Antibody variants against a DUF1540 protein

Our target was a DUF1540 domain-containing protein from an Acholeplasmataceae bacterium. The site was mostly strands and loops, with hydrophobic patches set among charged side chains.

The target sequence: MPRLKCGVDTCTYWHEQYCVRDGILVKGETALSEAETKCSSYRFGDRKATDRSYKFEIGKIGDPKFLDVNCEAVYCVYNKRRICHAEDIKIDGSRARRSSETFCSSFDLKKSSV

The starting antibody Fv: VH: QVQLVQSGAEVKKPGSSVKVSCKASGGTSRSKSIHWVRQAPGQGLEWMGEIYPSVDEADYNQRFKGRVTITADESTSTAYMELSSLRSEDTAVYYCARSEILPDMGLRFIWGQGTLVTVSS VL: DIVMTQTPLSLSVTPGQPASISCRSSQSLDRGGGYTQVHWYLQKPGQSPQLLIYEVSNRASGVPDRFSGSGSGTDFTLKISRVEAEDVGVYYCMQSLLGPWTFGQGTKLEIK

Here is the predicted structure of the unmutated complex.
Amino acid sequence: MPRLKCGVDTCTYWHEQYCVRDGILVKGETALSEAETKCSSYRFGDRKATDRSYKFEIGKIGDPKFLDVNCEAVYCVYNKRRICHAEDIKIDGSRARRSSETFCSSFDLKKSSV
Amino acid sequence: QVQLVQSGAEVKKPGSSVKVSCKASGGTSRSKSIHWVRQAPGQGLEWMGEIYPSVDEADYNQRFKGRVTITADESTSTAYMELSSLRSEDTAVYYCARSEILPDMGLRFIWGQGTLVTVSS
Amino acid sequence: DIVMTQTPLSLSVTPGQPASISCRSSQSLDRGGGYTQVHWYLQKPGQSPQLLIYEVSNRASGVPDRFSGSGSGTDFTLKISRVEAEDVGVYYCMQSLLGPWTFGQGTKLEIK
């Protein structure tokens, strides 16, 4: 599982640069650059969801730095079987109002074999 | 280890809808995605779509454009596929399947037993 | 959609003899770095499909070593070194690189 930092502070699941979801989906099946990716799990919201997660059970909440990153960006070097295998990734799009304004800034294009 | 158990066979009239369930039991792996594949009598396999239950997001084969809806209920470990506006050519066995990535990077792909849906007037 | 074309569509084999099934995709499935998303399934009579080979050449758990896969680009091959009676069924190749996921037409293997 990657360590995820999220800069999308308009997302209801954003908490102090972390995502409080158990996983996310990054779209961009044909993406060749970070700008062509997006976090489809983004949900716009003024109210943060972190209060719902923190109250469930102390010590049973997963480390908010790590989560499952499902990824359709198959040309990224970190993509293996539509799962992200990077150690660290960042999702960006500060002030986004929709998922299309978010992106994976850690996207790195897989070069063709020569 | 993990088993996928589907709902029973159904007979439907043209123009109606069918909803097939797929319940996962056993195992401890986190579900990555659940797929729906159908097989008409004597024919090959056709992918219908998938759902990522952890984020409740589905992708569809555009051939079924607007007729298929895939959902999941994590509290019951059950996925559903609903096909509307049924035609006689929708007569098929409908399978659910679950993909898993093992710790050694191996792939496991587990299929349900299949659900026969017959569409006849 | 990526089309997967299998040949032959039917195969009749004497027990103990080899078998070979070809699968050709309508476009290259290479993404560089060797993560080619081509898989092989066997559907035995009256059963659900089961995974035999994933990512071109990796045998799934419990699959005998008489099954092997190879290929790259647009051309992929499943080989059975010595066919046994339990190998009867329909073999499918499948690609999972780009949606929609697509299967070959199937190859029915029978015993002579």

All structures and binding effects here were computed, and would take experiments to confirm. Binder residues carry HC or LC for the heavy or light chain, unlabelled residues are the target's, and numbering is sequential along each chain.

At the start, the second HC loop lay against Gly23, Ile24 and Leu25, the third reached Arg81, and the third LC loop touched Glu29, Val74 and Arg82.

We began with alanine in place of HC Arg30 and glutamine in place of LC Leu98, and the result was a looser predicted binder than the start. The arginine had paired with Asp68, and the leucine had rested against Glu29. The variant could not be placed reliably on the target, and either loss may have mattered.

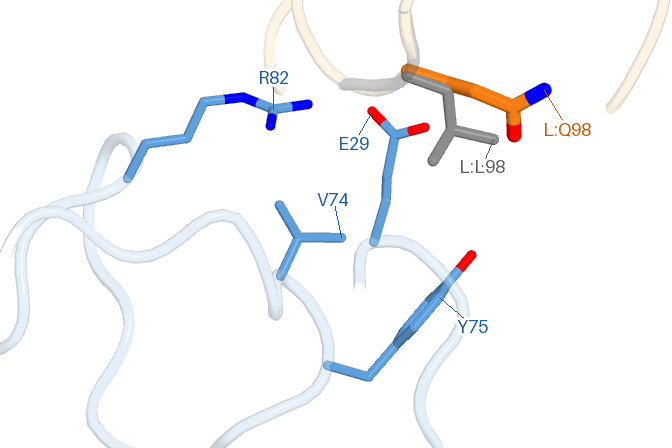
Glutamine in place of LC Leu98, overlaid on the earlier pose, with the old side chain gray, the new one orange, and the target's Glu29, Val74, Tyr75 and Arg82 blue. Here and below, any dashes link polar atoms that lie close in one sampled model; the discussion ignores those that don't recur across predictions.

If you put tyrosine in place of HC Glu57, serine in place of HC Met105 and histidine in place of LC Leu98, predicted binding went down. The glutamate had hydrogen-bonded to Ser40 and Ser41. A bulky ring might fit that polar spot poorly, but there was no dependable pose to check.

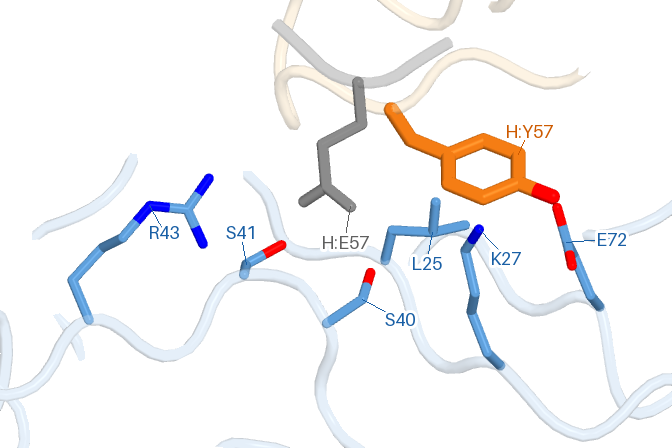
Tyrosine in place of HC Glu57, overlaid on the earlier pose near Leu25, Ser40 and Ser41.

With histidine in place of HC Ser31, tyrosine in place of HC Val55 and tryptophan in place of LC Leu97, binding was expected to increase over the start. The histidine reached Asp68, where serine had no steady partner. The tyrosine extended the valine's contacts to Leu25 and Asn70, hydrogen-bonding to Asn70 and the Ile24 backbone. The tryptophan covered Tyr75 as well as Val74. Broader aromatic packing plausibly outweighed the hydrogen bonds lost elsewhere, and all three substitutions were carried forward.

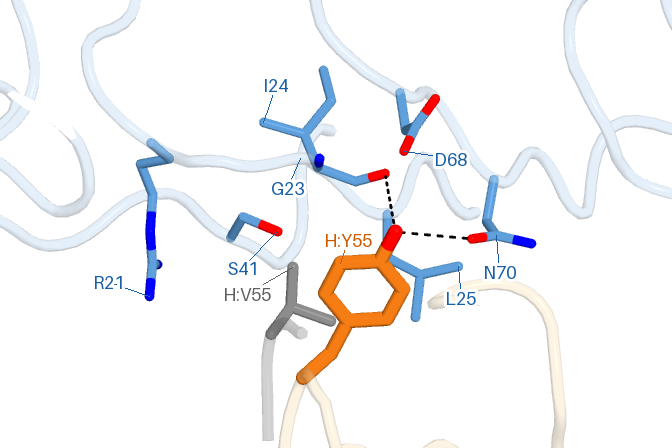
Tyrosine in place of HC Val55, beside Gly23, Ile24, Leu25 and Asn70.

Next came tyrosine in place of HC Ile101, tryptophan in place of LC Glu55 and arginine in place of LC Leu98, giving a far looser predicted binder than the best design so far. The isoleucine and glutamate had both held Arg81, the latter through a salt bridge. Two large rings may have crowded that arginine while removing its countercharge, although the new arrangement was uncertain.

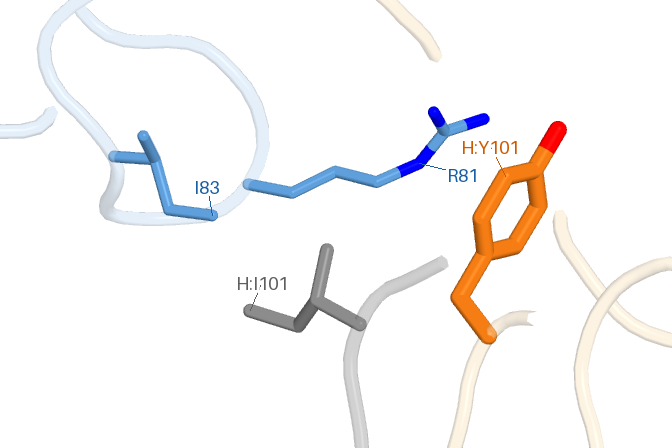
Tyrosine in place of HC Ile101, overlaid on the earlier pose near Arg81 and Ile83.

If you put aspartate in place of HC Glu57 and threonine in place of LC Gly99, predicted binding went up sharply. The shorter acid traded a salt bridge with Arg43 for one with Lys27 and hydrogen-bonded to Ser40. The threonine kept the glycine's backbone bond to Glu29, adding packing and a side-chain hydrogen bond. HC Arg30 also paired with Asp68. A closer polar fit seemed the likely reason, and both substitutions stayed.

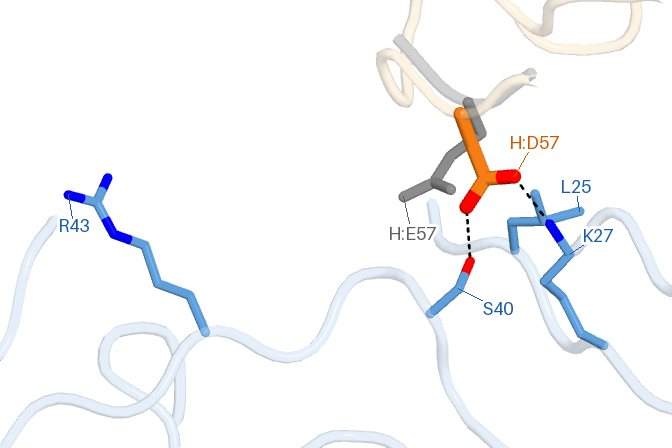
Aspartate in place of HC Glu57, among Leu25, Lys27, Ser40 and Arg43.

Once we considered tyrosine in place of LC Gly32 and lysine in place of LC Leu98, binding was expected to fall steeply. The glycine's backbone had bonded to Lys110, and the leucine had leaned on Glu29. No trustworthy pose emerged, so the cause remained open.

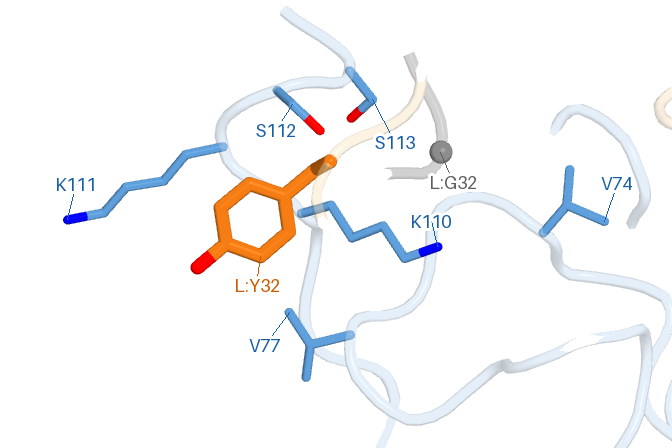
Tyrosine in place of LC Gly32, overlaid on the earlier pose near Val74, Lys110 and Ser112.

The design with arginine in place of LC Glu55, phenylalanine in place of LC Ser96 and valine in place of LC Thr99 was a much looser predicted binder. Its placement was unresolved, but chemistry suggested several costs. Arginine reversed the charge facing Arg81, phenylalanine added bulk near Arg82, and valine lacked the hydroxyl that had bonded to Glu29.

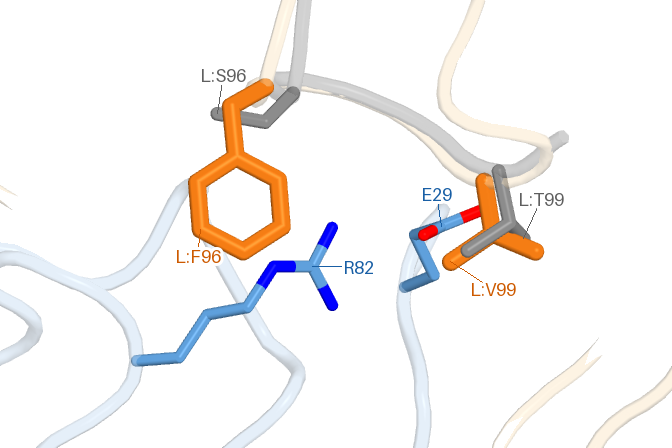
Valine in place of LC Thr99 and phenylalanine in place of LC Ser96, overlaid on the earlier pose near Glu29 and Arg82.

If you put asparagine in place of HC His31 and tryptophan in place of HC Tyr55, modelled binding went up. The asparagine only brushed the surface, giving up the histidine's hold on Asp68, Asn70 and Ile83, and HC Arg30 lost its bridge to Asp68. The tryptophan, however, kept the tyrosine's packing partners and added Ser41, with hydrogen bonds now to Gly23, Ser41 and, through its backbone, Arg43. That wider footprint may have compensated, though neither substitution was tested alone. Both joined the best design so far.

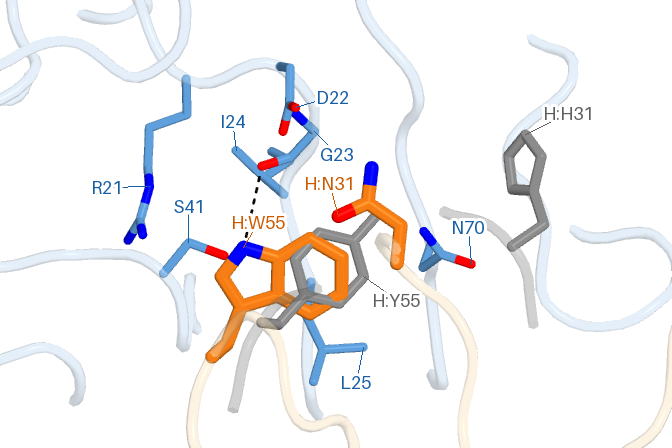
Tryptophan in place of HC Tyr55 and asparagine in place of HC His31, near Gly23, Leu25, Ser41 and Asn70.

With threonine in place of HC Trp55, alanine in place of LC Arg31 and asparagine in place of LC Thr99, binding was expected to decrease greatly. The new threonine touched only Ile24 and Ser41, and the asparagine kept just the backbone bond to Glu29. The alanine preserved the backbone bond to Lys110, so the visible losses lay at the other two positions.

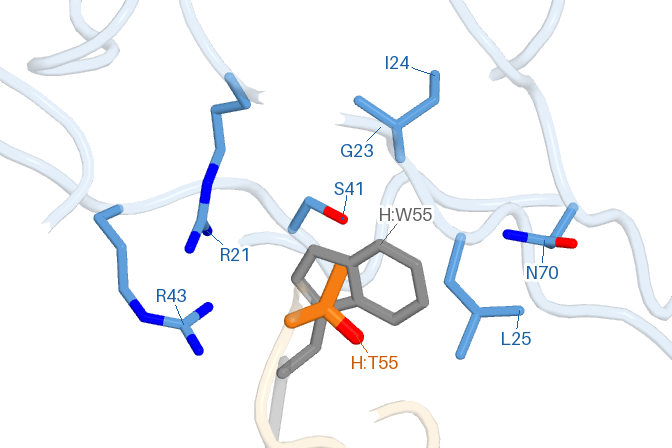
Threonine in place of HC Trp55, beside Gly23, Ile24, Leu25 and Ser41.

We then evaluated arginine in place of HC Tyr52 and alanine in place of LC Gly32, and got a far looser predicted binder. The tyrosine had lain against Leu25 and Asn70, whereas the glycine by now only grazed Lys110. A flexible cation may be a poor replacement for that ring, though no reliable complex was available to show it.

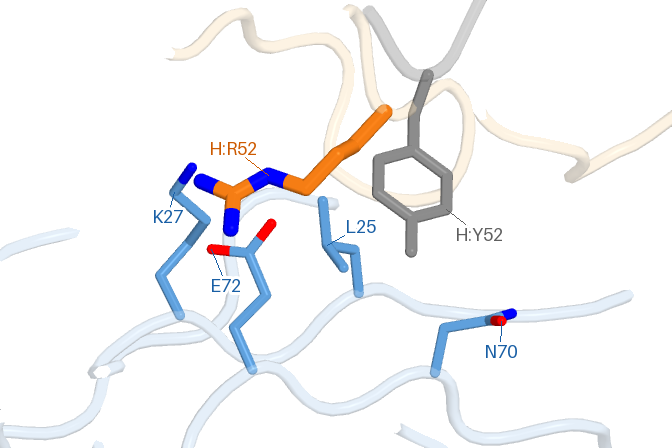
Arginine in place of HC Tyr52, overlaid on the earlier pose near Leu25, Lys27 and Asn70.

If you put glutamine in place of HC Gly106 and alanine in place of LC Trp97, predicted binding went down. The glycine had scarcely met Arg81, and glutamine found no lasting contact. Alanine retained the backbone bond to Arg82 but left Val74 and Tyr75 without the ring, probably sacrificing hydrophobic burial.

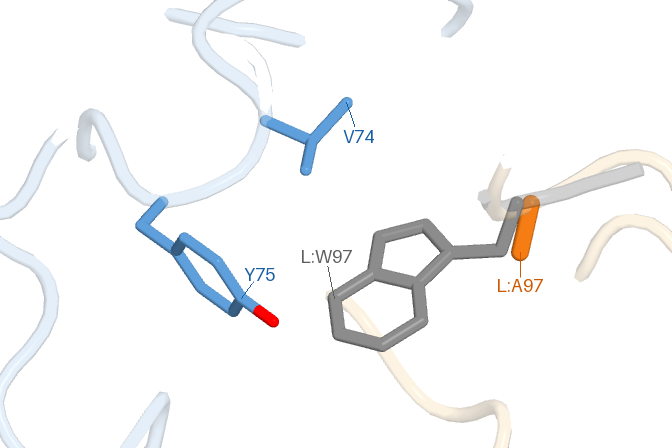
Alanine in place of LC Trp97, beside Val74 and Tyr75.

Once we considered tyrosine in place of HC Trp55, glycine in place of HC Met105 and asparagine in place of LC Gly33, binding was expected to drop far below the best design so far. Tyrosine resumed its earlier contacts, losing Ser41 and Arg43. Glycine kept the backbone bond to Arg81, and asparagine gained a hydrogen bond to the Asn79 backbone. These contacts did not explain so large a fall.

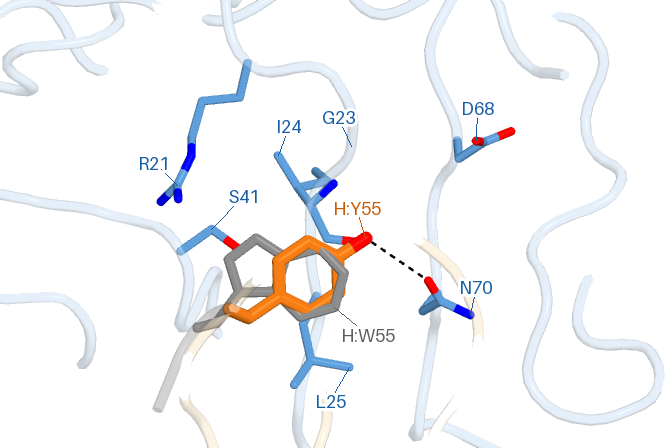
Tyrosine in place of HC Trp55, beside Ile24, Leu25, Ser41 and Asn70.

Aspartate in place of HC Asn31, together with tryptophan in place of HC Ser54, made a much looser predicted binder. The aspartate brought a negative charge close to Asp68, while the tryptophan merely skimmed Asp22 and Gly23. The binder shifted on the target, perhaps through repulsion, poorly accommodated bulk, or both.

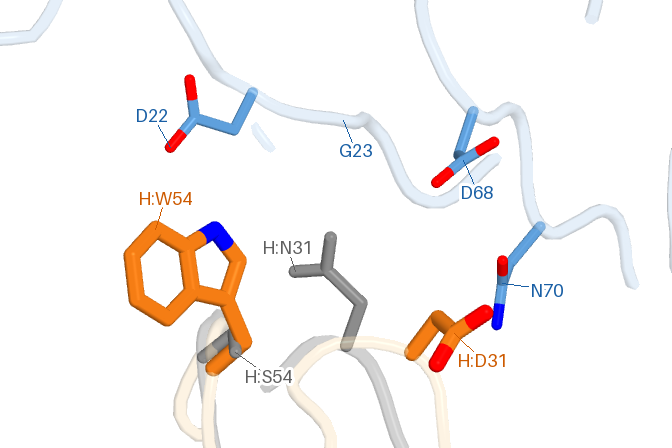
Aspartate in place of HC Asn31 and tryptophan in place of HC Ser54, near Asp22, Gly23 and Asp68.

If you put aspartate in place of HC Ser54 and arginine in place of HC Asp59, computed binding went down. The new aspartate, like the serine, hardly reached Arg21. The arginine gained salt bridges to Glu29 and Glu72, but gave up the one to Lys27 and sat near both that lysine and Arg82. In this mixed patch, repulsion may have outweighed the new pairings.

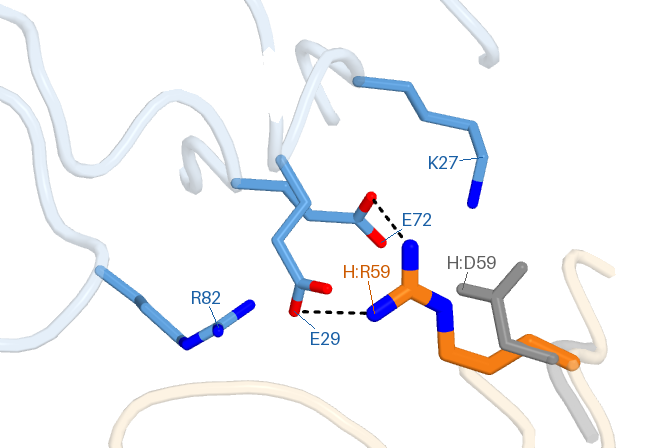
Arginine in place of HC Asp59, among Lys27, Glu29, Glu72 and Arg82.

With phenylalanine in place of HC Trp55 and glycine in place of HC Met105, binding was expected to decrease. Phenylalanine packed broadly but, lacking the indole nitrogen, lost the hydrogen bonds to Gly23 and Ser41. Glycine kept its backbone bond to Arg81, yet may have loosened the loop, since HC Ile101 no longer rested on that arginine.

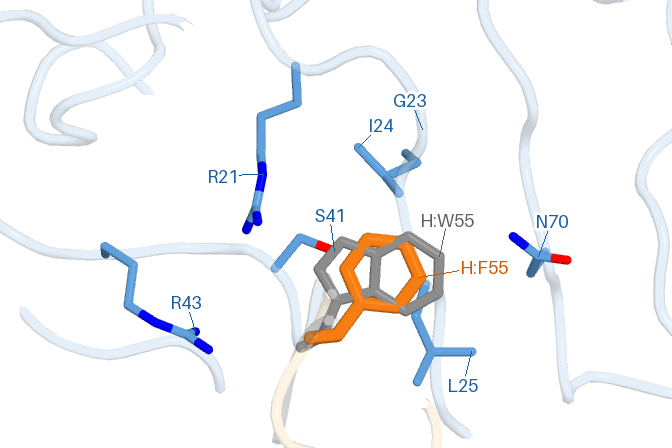
Phenylalanine in place of HC Trp55, beside Arg21, Gly23, Leu25 and Ser41.

Serine in place of LC Trp97 and arginine in place of LC Thr99 gave a far looser predicted binder. Serine lost the packing on Val74 and Tyr75. Arginine formed salt bridges with Glu29 and Glu72 but approached Arg82, and the pose moved. Again, new ion pairs apparently failed to cover the costs.

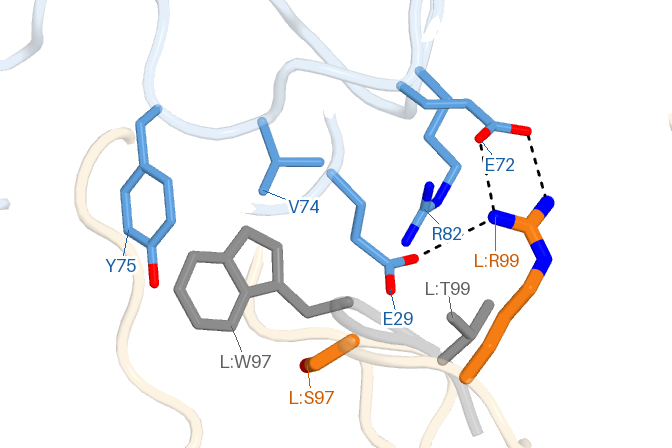
Arginine in place of LC Thr99 and serine in place of LC Trp97, near Glu29, Glu72, Tyr75 and Arg82.

If you put methionine in place of HC Tyr52 and serine in place of HC Asp57, predicted binding went down steeply. This removed both the ring against Leu25 and Asn70 and a charge paired with Lys27. With the new pose uncertain, either loss could have contributed.

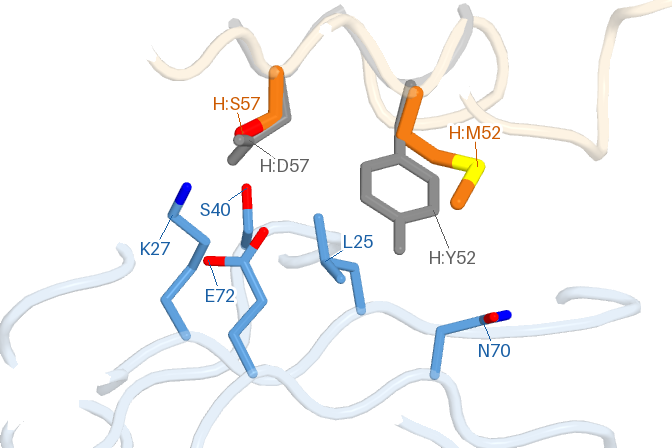
Methionine in place of HC Tyr52 and serine in place of HC Asp57, overlaid on the earlier pose near Leu25, Lys27 and Asn70.

The best design overall differed from the start by HC Asn31, HC Trp55, HC Asp57, LC Trp97 and LC Thr99. It was predicted to bind far better, with moderate confidence in the modelled interface.

Its sequence: VH: QVQLVQSGAEVKKPGSSVKVSCKASGGTSRNKSIHWVRQAPGQGLEWMGEIYPSWDDADYNQRFKGRVTITADESTSTAYMELSSLRSEDTAVYYCARSEILPDMGLRFIWGQGTLVTVSS VL: DIVMTQTPLSLSVTPGQPASISCRSSQSLDRGGGYTQVHWYLQKPGQSPQLLIYEVSNRASGVPDRFSGSGSGTDFTLKISRVEAEDVGVYYCMQSWLTPWTFGQGTKLEIK

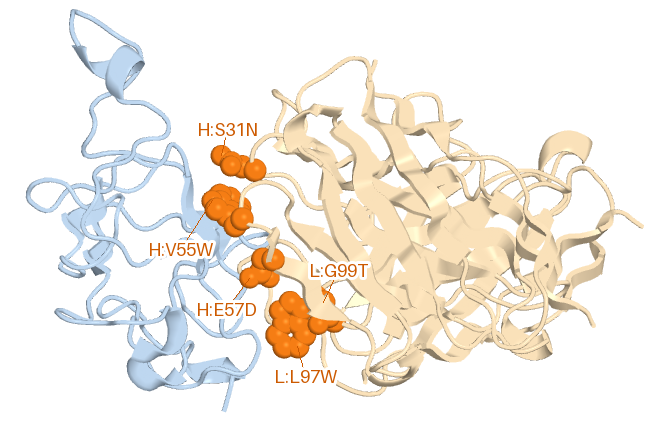
The final complex, with the target pale blue, the binder pale orange and side chains that differ from the start as orange spheres.

So what did this target want? The predictions favored aromatic packing on two patches: HC Trp55 and HC Tyr52 around Leu25 and Asn70, and LC Trp97 over Val74 and Tyr75. At HC position 55, the preferred designs had a large ring that could also donate a hydrogen bond. Around those patches, they favored matched polar partners: the short acids HC Asp57 and HC Asp59 for Lys27, HC Arg30 for Asp22 and Asp51, and the hydroxyl of LC Thr99 for Glu29, with LC Leu98 alongside. Arg81 was met by the acidic LC Glu55 and the aliphatic HC Ile101.

Because substitutions came in groups, these preferences remained inferences. The predictions went against designs that shrank the aromatic anchors, removed the acids facing Lys27 or Arg81, placed an acid beside Asp68, or brought arginine close to Arg82, even when that arginine made new salt bridges.